A lysine in a surface loop was the most distinctive residue of the site on the target, plastocyanin from Streptomyces. It lay between a stretch of β-strands and two aspartates, and the starting nanobody met it from both CDR2 and CDR3. All structures and binding effects described here, however plausible, were computed rather than measured.

Target sequence: MANLAISITLGGFSPAEAITSAGSVVTWTNKDDPAAQSTHTTTSDDGIWDSGPLNAGNAFTHPFPDPGDFPYHCAIHPIETGIVKVFFPSKD

Starting nanobody: QVQLQESGGGLVQPGGSLRLSCAASGSTSNIDTMGWYRQDPGKGRELVALIFSRGGINYAGSVKGRFTISRDNAKNTVYLEMSSLKPEDTAVYYCNAEVRISSHYAEEFWGQGTQVTVSS

Backbone model:
Amino acid sequence: MANLAISITLGGFSPAEAITSAGSVVTWTNKDDPAAQSTHTTTSDDGIWDSGPLNAGNAFTHPFPDPGDFPYHCAIHPIETGIVKVFFPSKD
Amino acid sequence: QVQLQESGGGLVQPGGSLRLSCAASGSTSNIDTMGWYRQDPGKGRELVALIFSRGGINYAGSVKGRFTISRDNAKNTVYLEMSSLKPEDTAVYYCNAEVRISSHYAEEFWGQGTQVTVSS
């Protein structure tokens, strides 16, 4: 099971186009400067998840059991967008 | 893959100092961010300090001015110098590393944790 990490900073999501396999979990962490007190969310465009406000250092984890394309955005800064692309797991 | 080993925790009196170390081993060439988090029993994990590969440093407001994060790239080791310790700094401290594997994939790795106890 992969654990994909996505960082949220002033530039948005990194990686913005995240690619992983089905059965992975994804963790978003707000890595902005805590002194700036910037708040972000990770919010599914299709209503599948919503972290709510994440202050600096806060994280949100969501499992992706099935393949698909999962676009999302920051609800506070809507220009910050991303996508999680989930492929079939590689059979060993 | 990256393995992280913390050391340097312990029991100190208020006002005391400790130095935490976290040595990274394995596939360390693409480590982007390293940092320290802490967790009290029954609470969520709190960011303490981050150091980015390009030199940026972030501190939680509660530790700014008292804690210093630094990085020795030759030893693949991150340090947390803690001074003026208070009882509220009592927690398990976890080392974290974010490794950029490709332009589309990054992973986080965690240490096992080291206990810091500040008690009068």

Numbering runs sequentially along each chain, not by an antibody scheme, and the lysine is target Lys31. Every replacement was made in the binder, and each variant was compared with the baseline, the best design up to that point.

## Tyr105Arg

Binder Tyr105, in CDR3, packed against target Leu4. For the Tyr105Arg variant, predicted binding deteriorated. Arginine kept the Leu4 contact and added hydrogen bonds to target Thr20 and the Ile19 backbone. These exposed bonds, which compete with water, may not have made up for losing an aromatic ring against the leucine.

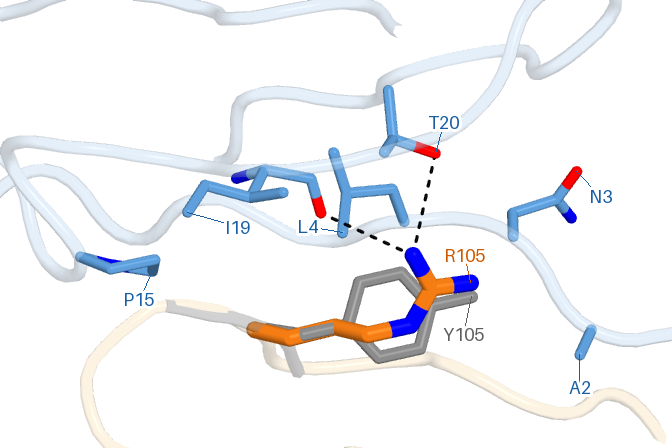
Tyr105Arg is shown with target Leu4, Ile19 and Thr20, with the old side chain in gray, the new one in orange and target residues in blue. Only one of the repeated predictions is pictured each time, with dashes for its possible hydrogen bonds; a bond that most other predictions lack is treated as absent in the text.

## Ala106Trp

Binder Ala106, in CDR3, formed a backbone-to-backbone hydrogen bond with Ala5 in a target strand. With tryptophan here, computed affinity fell sharply relative to the baseline. No reliable complex emerged. Backbone pairing holds two chains close together, probably too close to admit an indole ring.

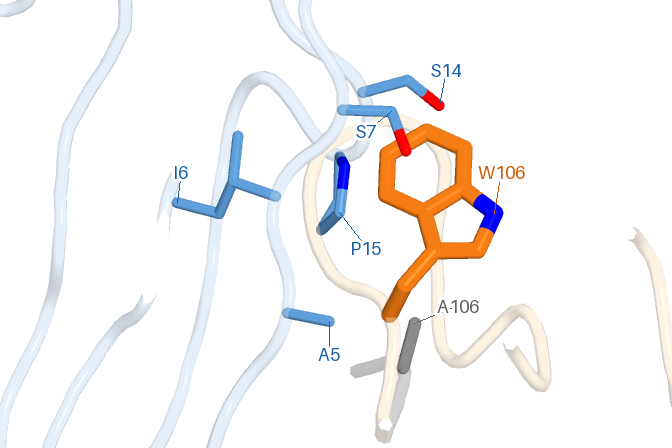
Ala106Trp is laid onto the earlier design's pose, beside target Ala5, Ser7 and Pro15.

## Asn58Asp

Binder Asn58, in CDR2, hydrogen-bonded to the backbone of target Lys31 and lay against Asp33 and Pro34. With Asn58Asp, the binder was expected to bind far less tightly, and its placement became uncertain. Aspartate has nearly the shape of asparagine, but its side chain cannot donate a hydrogen bond, and its charge was probably repelled by target Asp32 and Asp33.

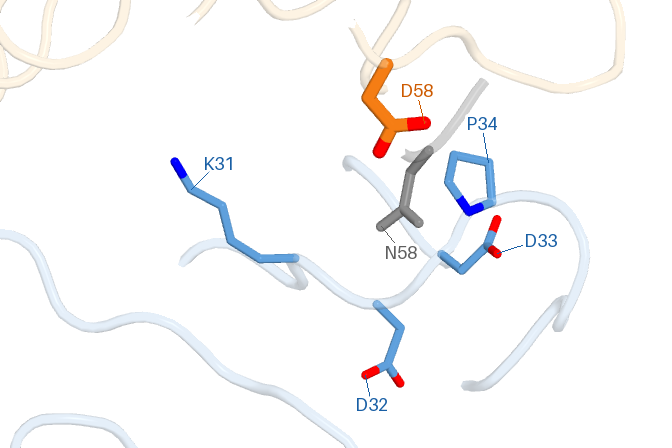
Asn58Asp is shown with target Lys31, Asp32, Asp33 and Pro34.

## Asp32Asn

The binder's own Asp32, in CDR1, had no consistent contact with the target. Modelled in the complex, the Asp32Asn variant appeared to be a stronger binder, and it became the baseline. Asparagine made no steady contact either, but the adjacent binder Thr33 gained a hydrogen bond to target Lys31. The benefit was presumably indirect, through a shift in the loop or the removal of a negative charge.

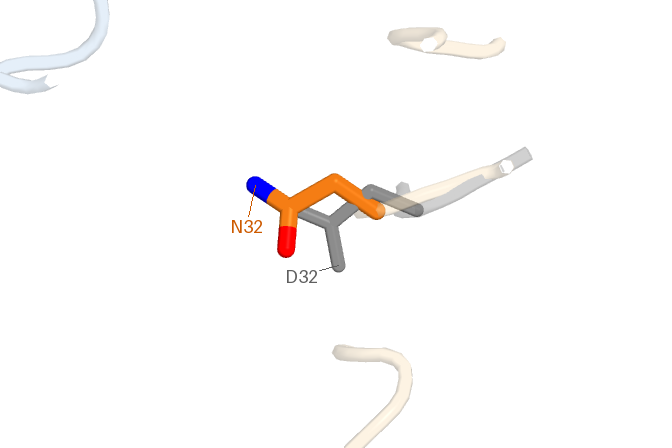
Asp32Asn is shown with no target residue close enough to be drawn.

## Leu50Asp/Tyr105Val/Glu107Tyr

Binder Leu50, in CDR2, packed against target Lys31. In CDR3, Tyr105 rested on target Leu4 and Glu107 grazed Asn3 and Ala5. For the triple variant, predicted binding deteriorated severely. The complex could not be modelled with confidence. Two packing residues had been replaced at once, a plausible cause, but no single replacement could be blamed.

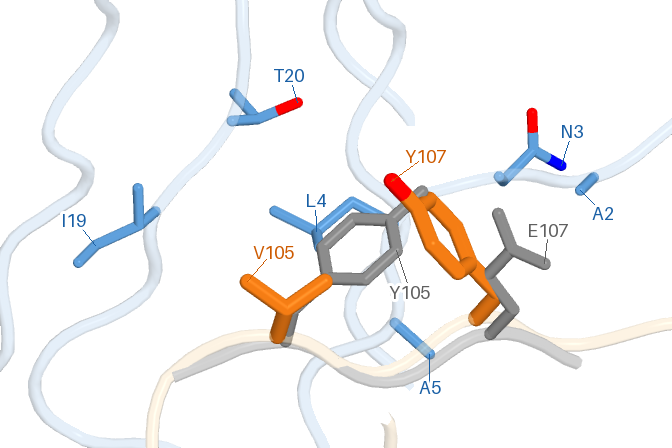
Tyr105Val and Glu107Tyr are shown with target Asn3, Leu4 and Ala5.

## Tyr59Arg

Binder Tyr59, in CDR2, only brushed target Asp33 and Pro34. With arginine here, computed affinity roughly matched the baseline, which was retained. Arginine made similarly faint contacts, extending to target Ala35, while binder Thr33 lost its bond to Lys31 and framework Leu47 lost its packing on target Gly57. Position 59 seemed peripheral, and neither lost contact appeared essential.

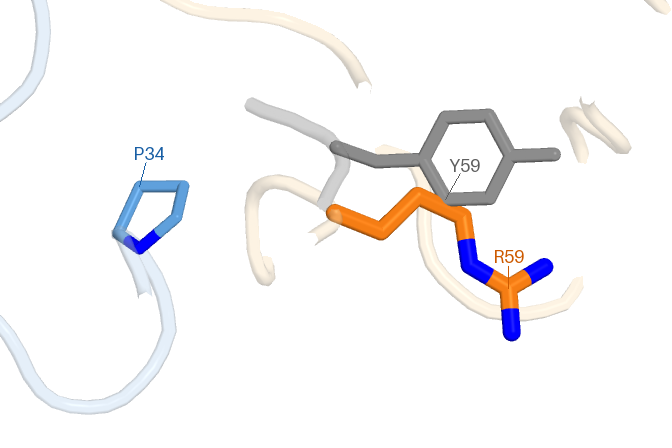
Tyr59Arg is shown near target Pro34.

## Gly56Lys

Binder Gly56, in CDR2, made no regular contact with the target. With Gly56Lys, the binder was expected to bind more tightly, and the replacement was carried forward. Lysine had no steady partner either, so direct contacts did not explain the gain. Longer-range attraction to the aspartates following target Lys31 was one possibility.

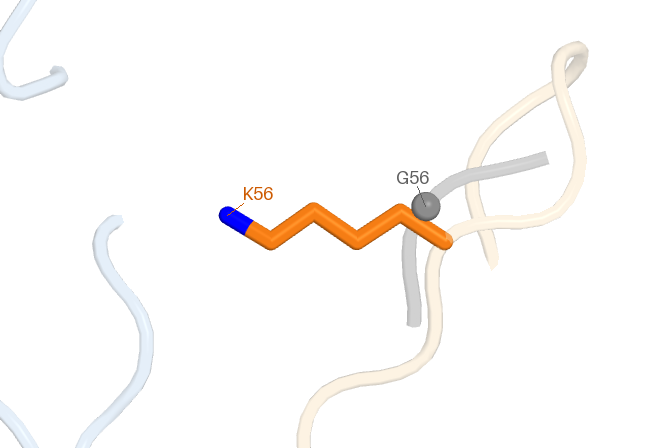
Gly56Lys is shown with no target residue within drawing range.

## Glu98Ser

Binder Glu98, in CDR3, formed a salt bridge with target Lys31 and a hydrogen bond with Ser7. The Glu98Ser variant was modelled as a much weaker binder, with no dependable pose. Serine is short and uncharged, so it probably could neither span these two partners nor balance the lysine's charge within the interface.

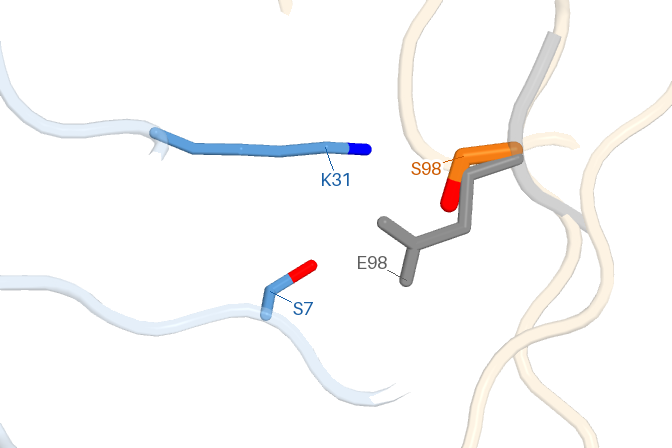
Glu98Ser is overlaid on the earlier design's pose, with target Ser7 and Lys31.

## Ile57Ala/Ser103Arg/Ala106Ser

Binder Ile57, in CDR2, had no steady target contact. In CDR3, Ser103 skimmed target Pro15 and Glu17, and Ala106 paired with the Ala5 backbone. For this variant, predicted binding improved, and all three replacements entered the baseline.

Ser106 kept the backbone bond and also packed against Ala5, while Arg103 only grazed Pro15 and Ala57 remained out of contact. Binder Lys56 now formed a salt bridge with target Asp33. A snugger fit at the strand or the new ion pair could have helped, but the contributions were not separated.

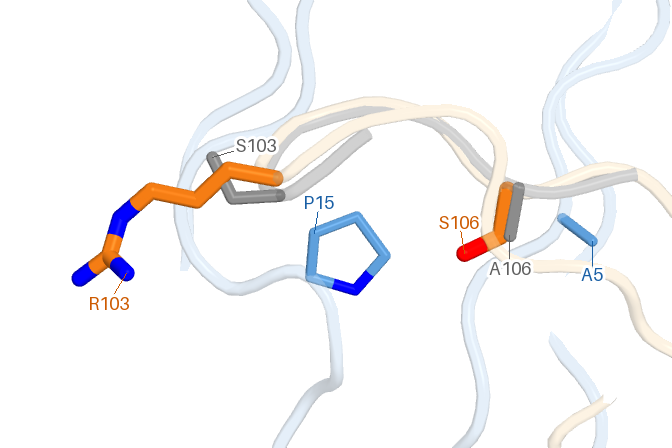
Ala106Ser and Ser103Arg are shown with target Ala5 and Pro15.

## Tyr59Phe

Binder Tyr59 still lay at the fringe of target Asp33 and Pro34. With phenylalanine here, computed affinity was about level with the baseline, and tyrosine was kept. The light contacts persisted, suggesting that the hydroxyl mattered little. The salt bridge from binder Lys56 to target Asp33 disappeared without evident cost.

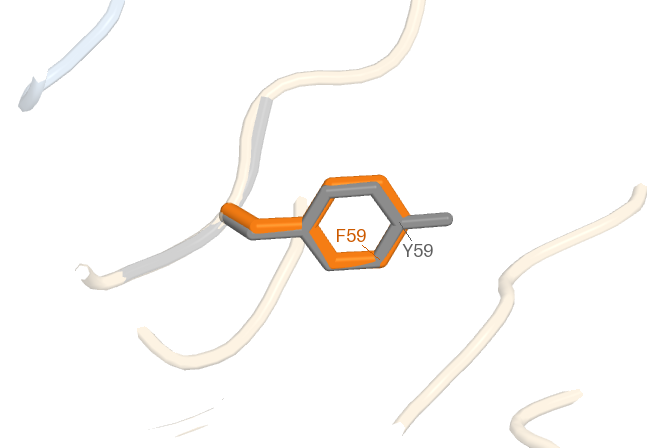
Tyr59Phe is shown with no target residue near enough to appear.

## Phe52Ile/Ser106Leu/Glu107Leu

Binder Phe52, in CDR2, lightly touched target Lys31, Ser106 was bonded to and packed against Ala5, and Glu107 grazed Asn3 and Ala5. With these three replacements, the binder was expected to bind far less tightly. No credible pose was found. Crowding by leucine at 106 would agree with the tryptophan result, although the other two replacements may have contributed.

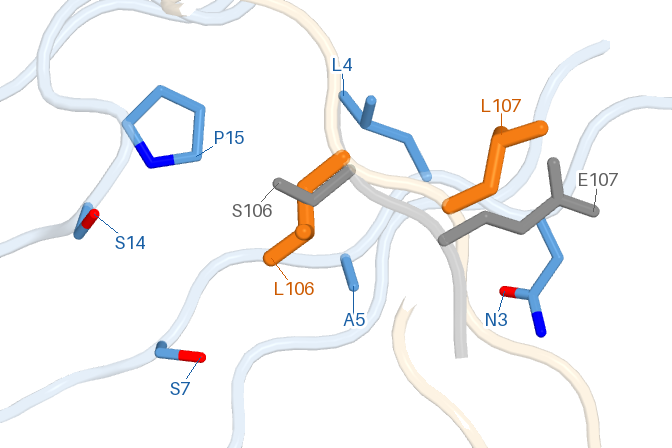
Ser106Leu and Glu107Leu are shown with target Asn3, Ala5 and Pro15.

## Leu50Val

Binder Leu50 rested against target Lys31. In the modelled complex, the Leu50Val variant appeared to be a much weaker binder. Valine scarcely reached the lysine, binder Phe52 gained packing on target Thr9, and the Lys56 bridge to target Asp33 was lost. The shorter, β-branched side chain probably fitted the lysine less well and let CDR2 settle differently.

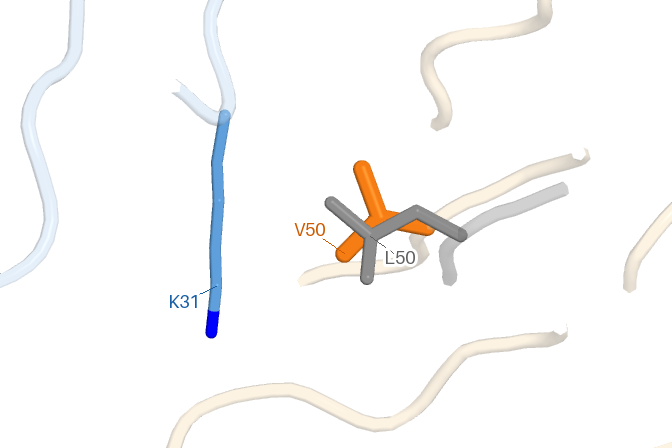
Leu50Val is shown beside target Lys31.

## Arg103Gln

Binder Arg103 made only glancing contact with target Pro15. For the Arg103Gln variant, predicted binding persisted essentially unchanged, and arginine stayed. Glutamine touched Pro15 just as lightly. The positive charge at 103 was therefore unlikely to have driven the earlier gain from three replacements.

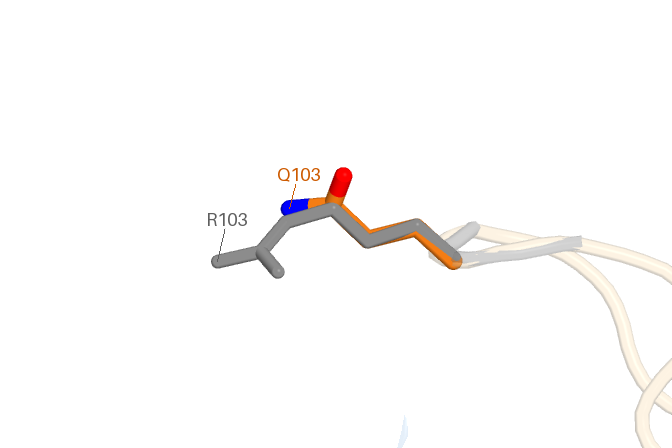
Arg103Gln is shown with no target residue close enough to be included.

## Lys56Glu

Binder Lys56 formed a salt bridge with target Asp33. On replacement by glutamate, computed affinity decreased relative to the baseline. Glutamate found no steady partner. Since lysine had helped before the bridge appeared, and Tyr59Phe had lost the bridge harmlessly, the local charge near the target's aspartates probably mattered more than one fixed ion pair.

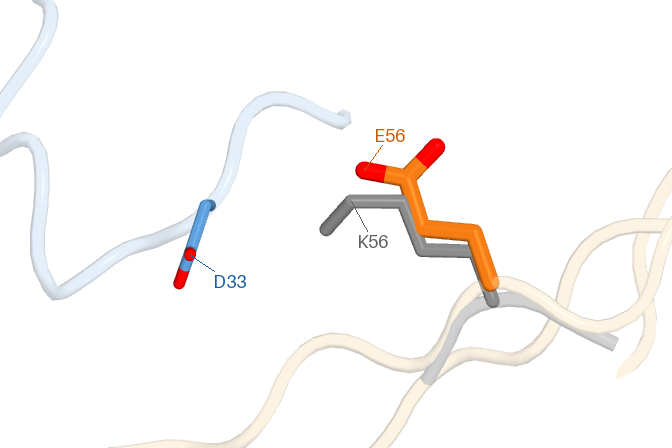
Lys56Glu is shown with target Asp33.

## Arg100Tyr

Binder Arg100, in CDR3, hydrogen-bonded to target Ser14. With Arg100Tyr, the binder was expected to bind less tightly. Tyrosine made only marginal contact with Ser14, and the bond was gone. The rigid ring presumably could not position a donor as the long, flexible arginine had.

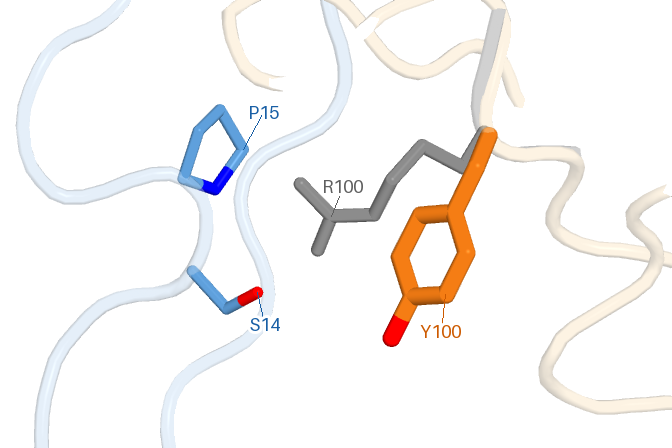
Arg100Tyr is shown with target Ser14 and Pro15.

## Glu107Lys

Binder Glu107 sat in slight contact with target Asn3 and Ala5. The Glu107Lys variant was modelled as a weaker binder. Lysine touched the same residues just as faintly, so the contacts offered no explanation. Added positive charge was evidently not favored everywhere on the binder.

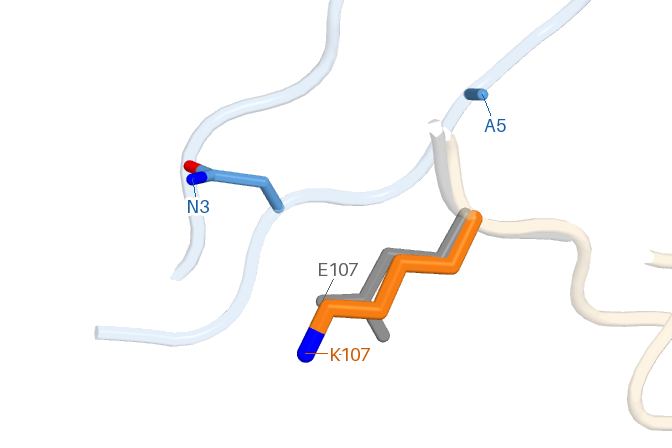
Glu107Lys is shown with target Asn3 and Ala5.

## Leu50Phe

In the baseline, binder Leu50 packed on target Lys31. For the Leu50Phe variant, predicted binding deteriorated greatly. Phenylalanine still packed on the lysine, but a salt bridge that the baseline made between binder Glu108 and Lys31 was lost. The larger ring may have nudged the lysine out of place. Together with the valine result, this suggested a space closely matched to leucine.

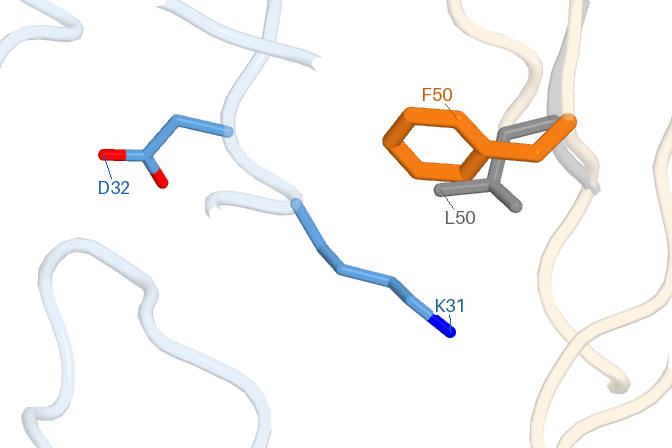
Leu50Phe is shown with target Lys31 and Asp32.

## Asn58Tyr/Arg100Ser/Ser106Phe

Binder Asn58 bonded to the backbone of target Lys31 and packed on Asp33, Arg100 bonded to Ser14, and Ser106 paired with Ala5. With all three replaced, computed affinity dropped far below the baseline, and no trustworthy pose remained. Each position had already proved sensitive to a single replacement, so lost hydrogen bonds and crowding at 106 were both plausible causes.

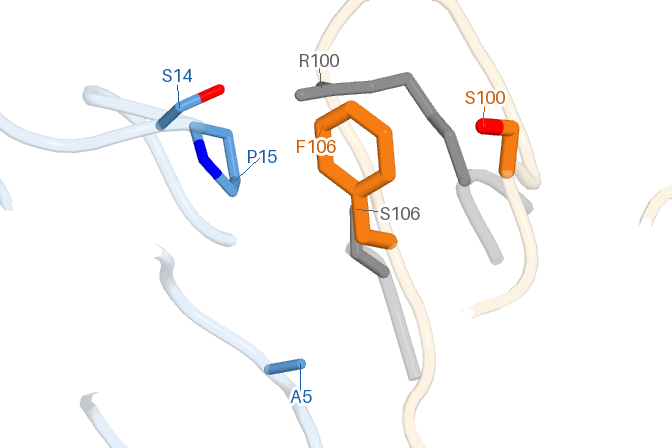
Ser106Phe and Arg100Ser are shown with target Ala5, Ser14 and Pro15.

## Leu50Val/Tyr59Phe/Ser106Thr

Binder Leu50 packed on target Lys31, Tyr59 brushed Asp33 and Pro34, and Ser106 lay bonded against Ala5. With these replacements, the binder was expected to bind much less tightly. Thr106 kept the backbone bond but not the packing, Phe59 grazed only Pro34, and the Lys56 salt bridge was lost.

Valine did pack on Lys31 here, so merely touching the lysine was apparently not enough. Leu50Val alone had caused a large predicted loss and Tyr59Phe almost none, making valine the likeliest cause and leaving the effect of threonine unresolved.

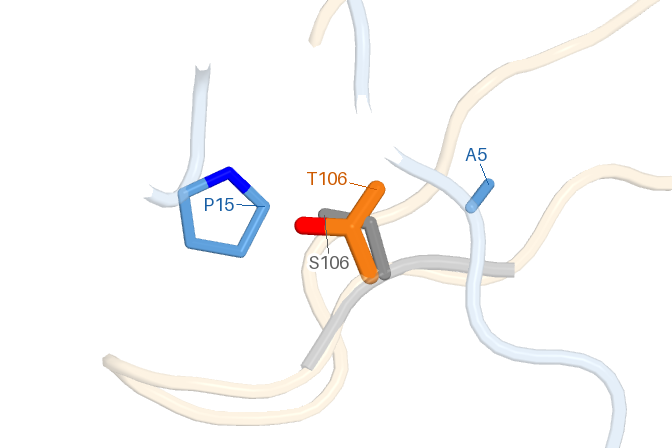
Ser106Thr is shown with target Ala5 and Pro15.

## The final design and its interface

The best design was Asp32Asn/Gly56Lys/Ile57Ala/Ser103Arg/Ala106Ser. It was predicted to bind far better than the starting nanobody, with a confidently modelled interface.

Final sequence: QVQLQESGGGLVQPGGSLRLSCAASGSTSNINTMGWYRQDPGKGRELVALIFSRGKANYAGSVKGRFTISRDNAKNTVYLEMSSLKPEDTAVYYCNAEVRISRHYSEEFWGQGTQVTVSS

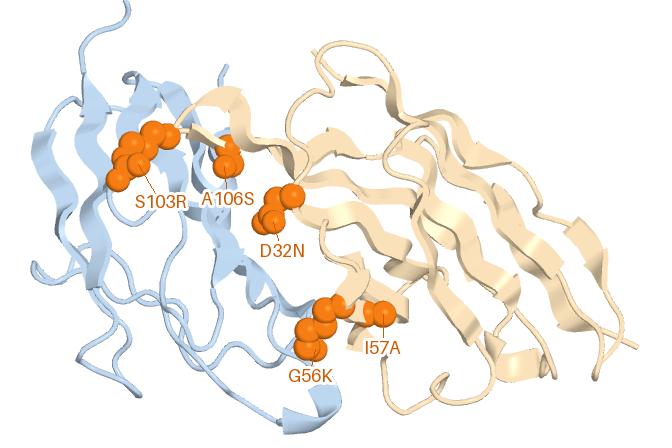
The whole final complex is shown with the target in pale blue, the binder in pale orange and the side chains that differ from the start as orange spheres.

The predictions favored a binder that surrounded target Lys31, with salt bridges from Glu98 and Glu108, a hydrogen bond from Thr33, packing from Leu50 and a bond to its backbone from Asn58. They called for a long acidic side chain at 98, which also reached target Ser7, and leucine rather than valine or phenylalanine at 50. Facing the target's aspartates, they favored a neutral amide at 58 and a positive charge at 56. Neutral asparagine was also preferred at binder position 32.

Along the target strands, CDR3 made backbone bonds from His104 to Glu17 and Ile19, and from Ser106 to Ala5, although His104 was never varied. The predictions favored a small residue at 106, tyrosine at 105 against target Leu4, and arginine at 100 to reach Ser14. Binder positions 59 and 103 tolerated the replacements tried. They disfavored bulk at 106, acidic residues at 56 or 58, lysine at 107, and changes to the close fit around target Lys31.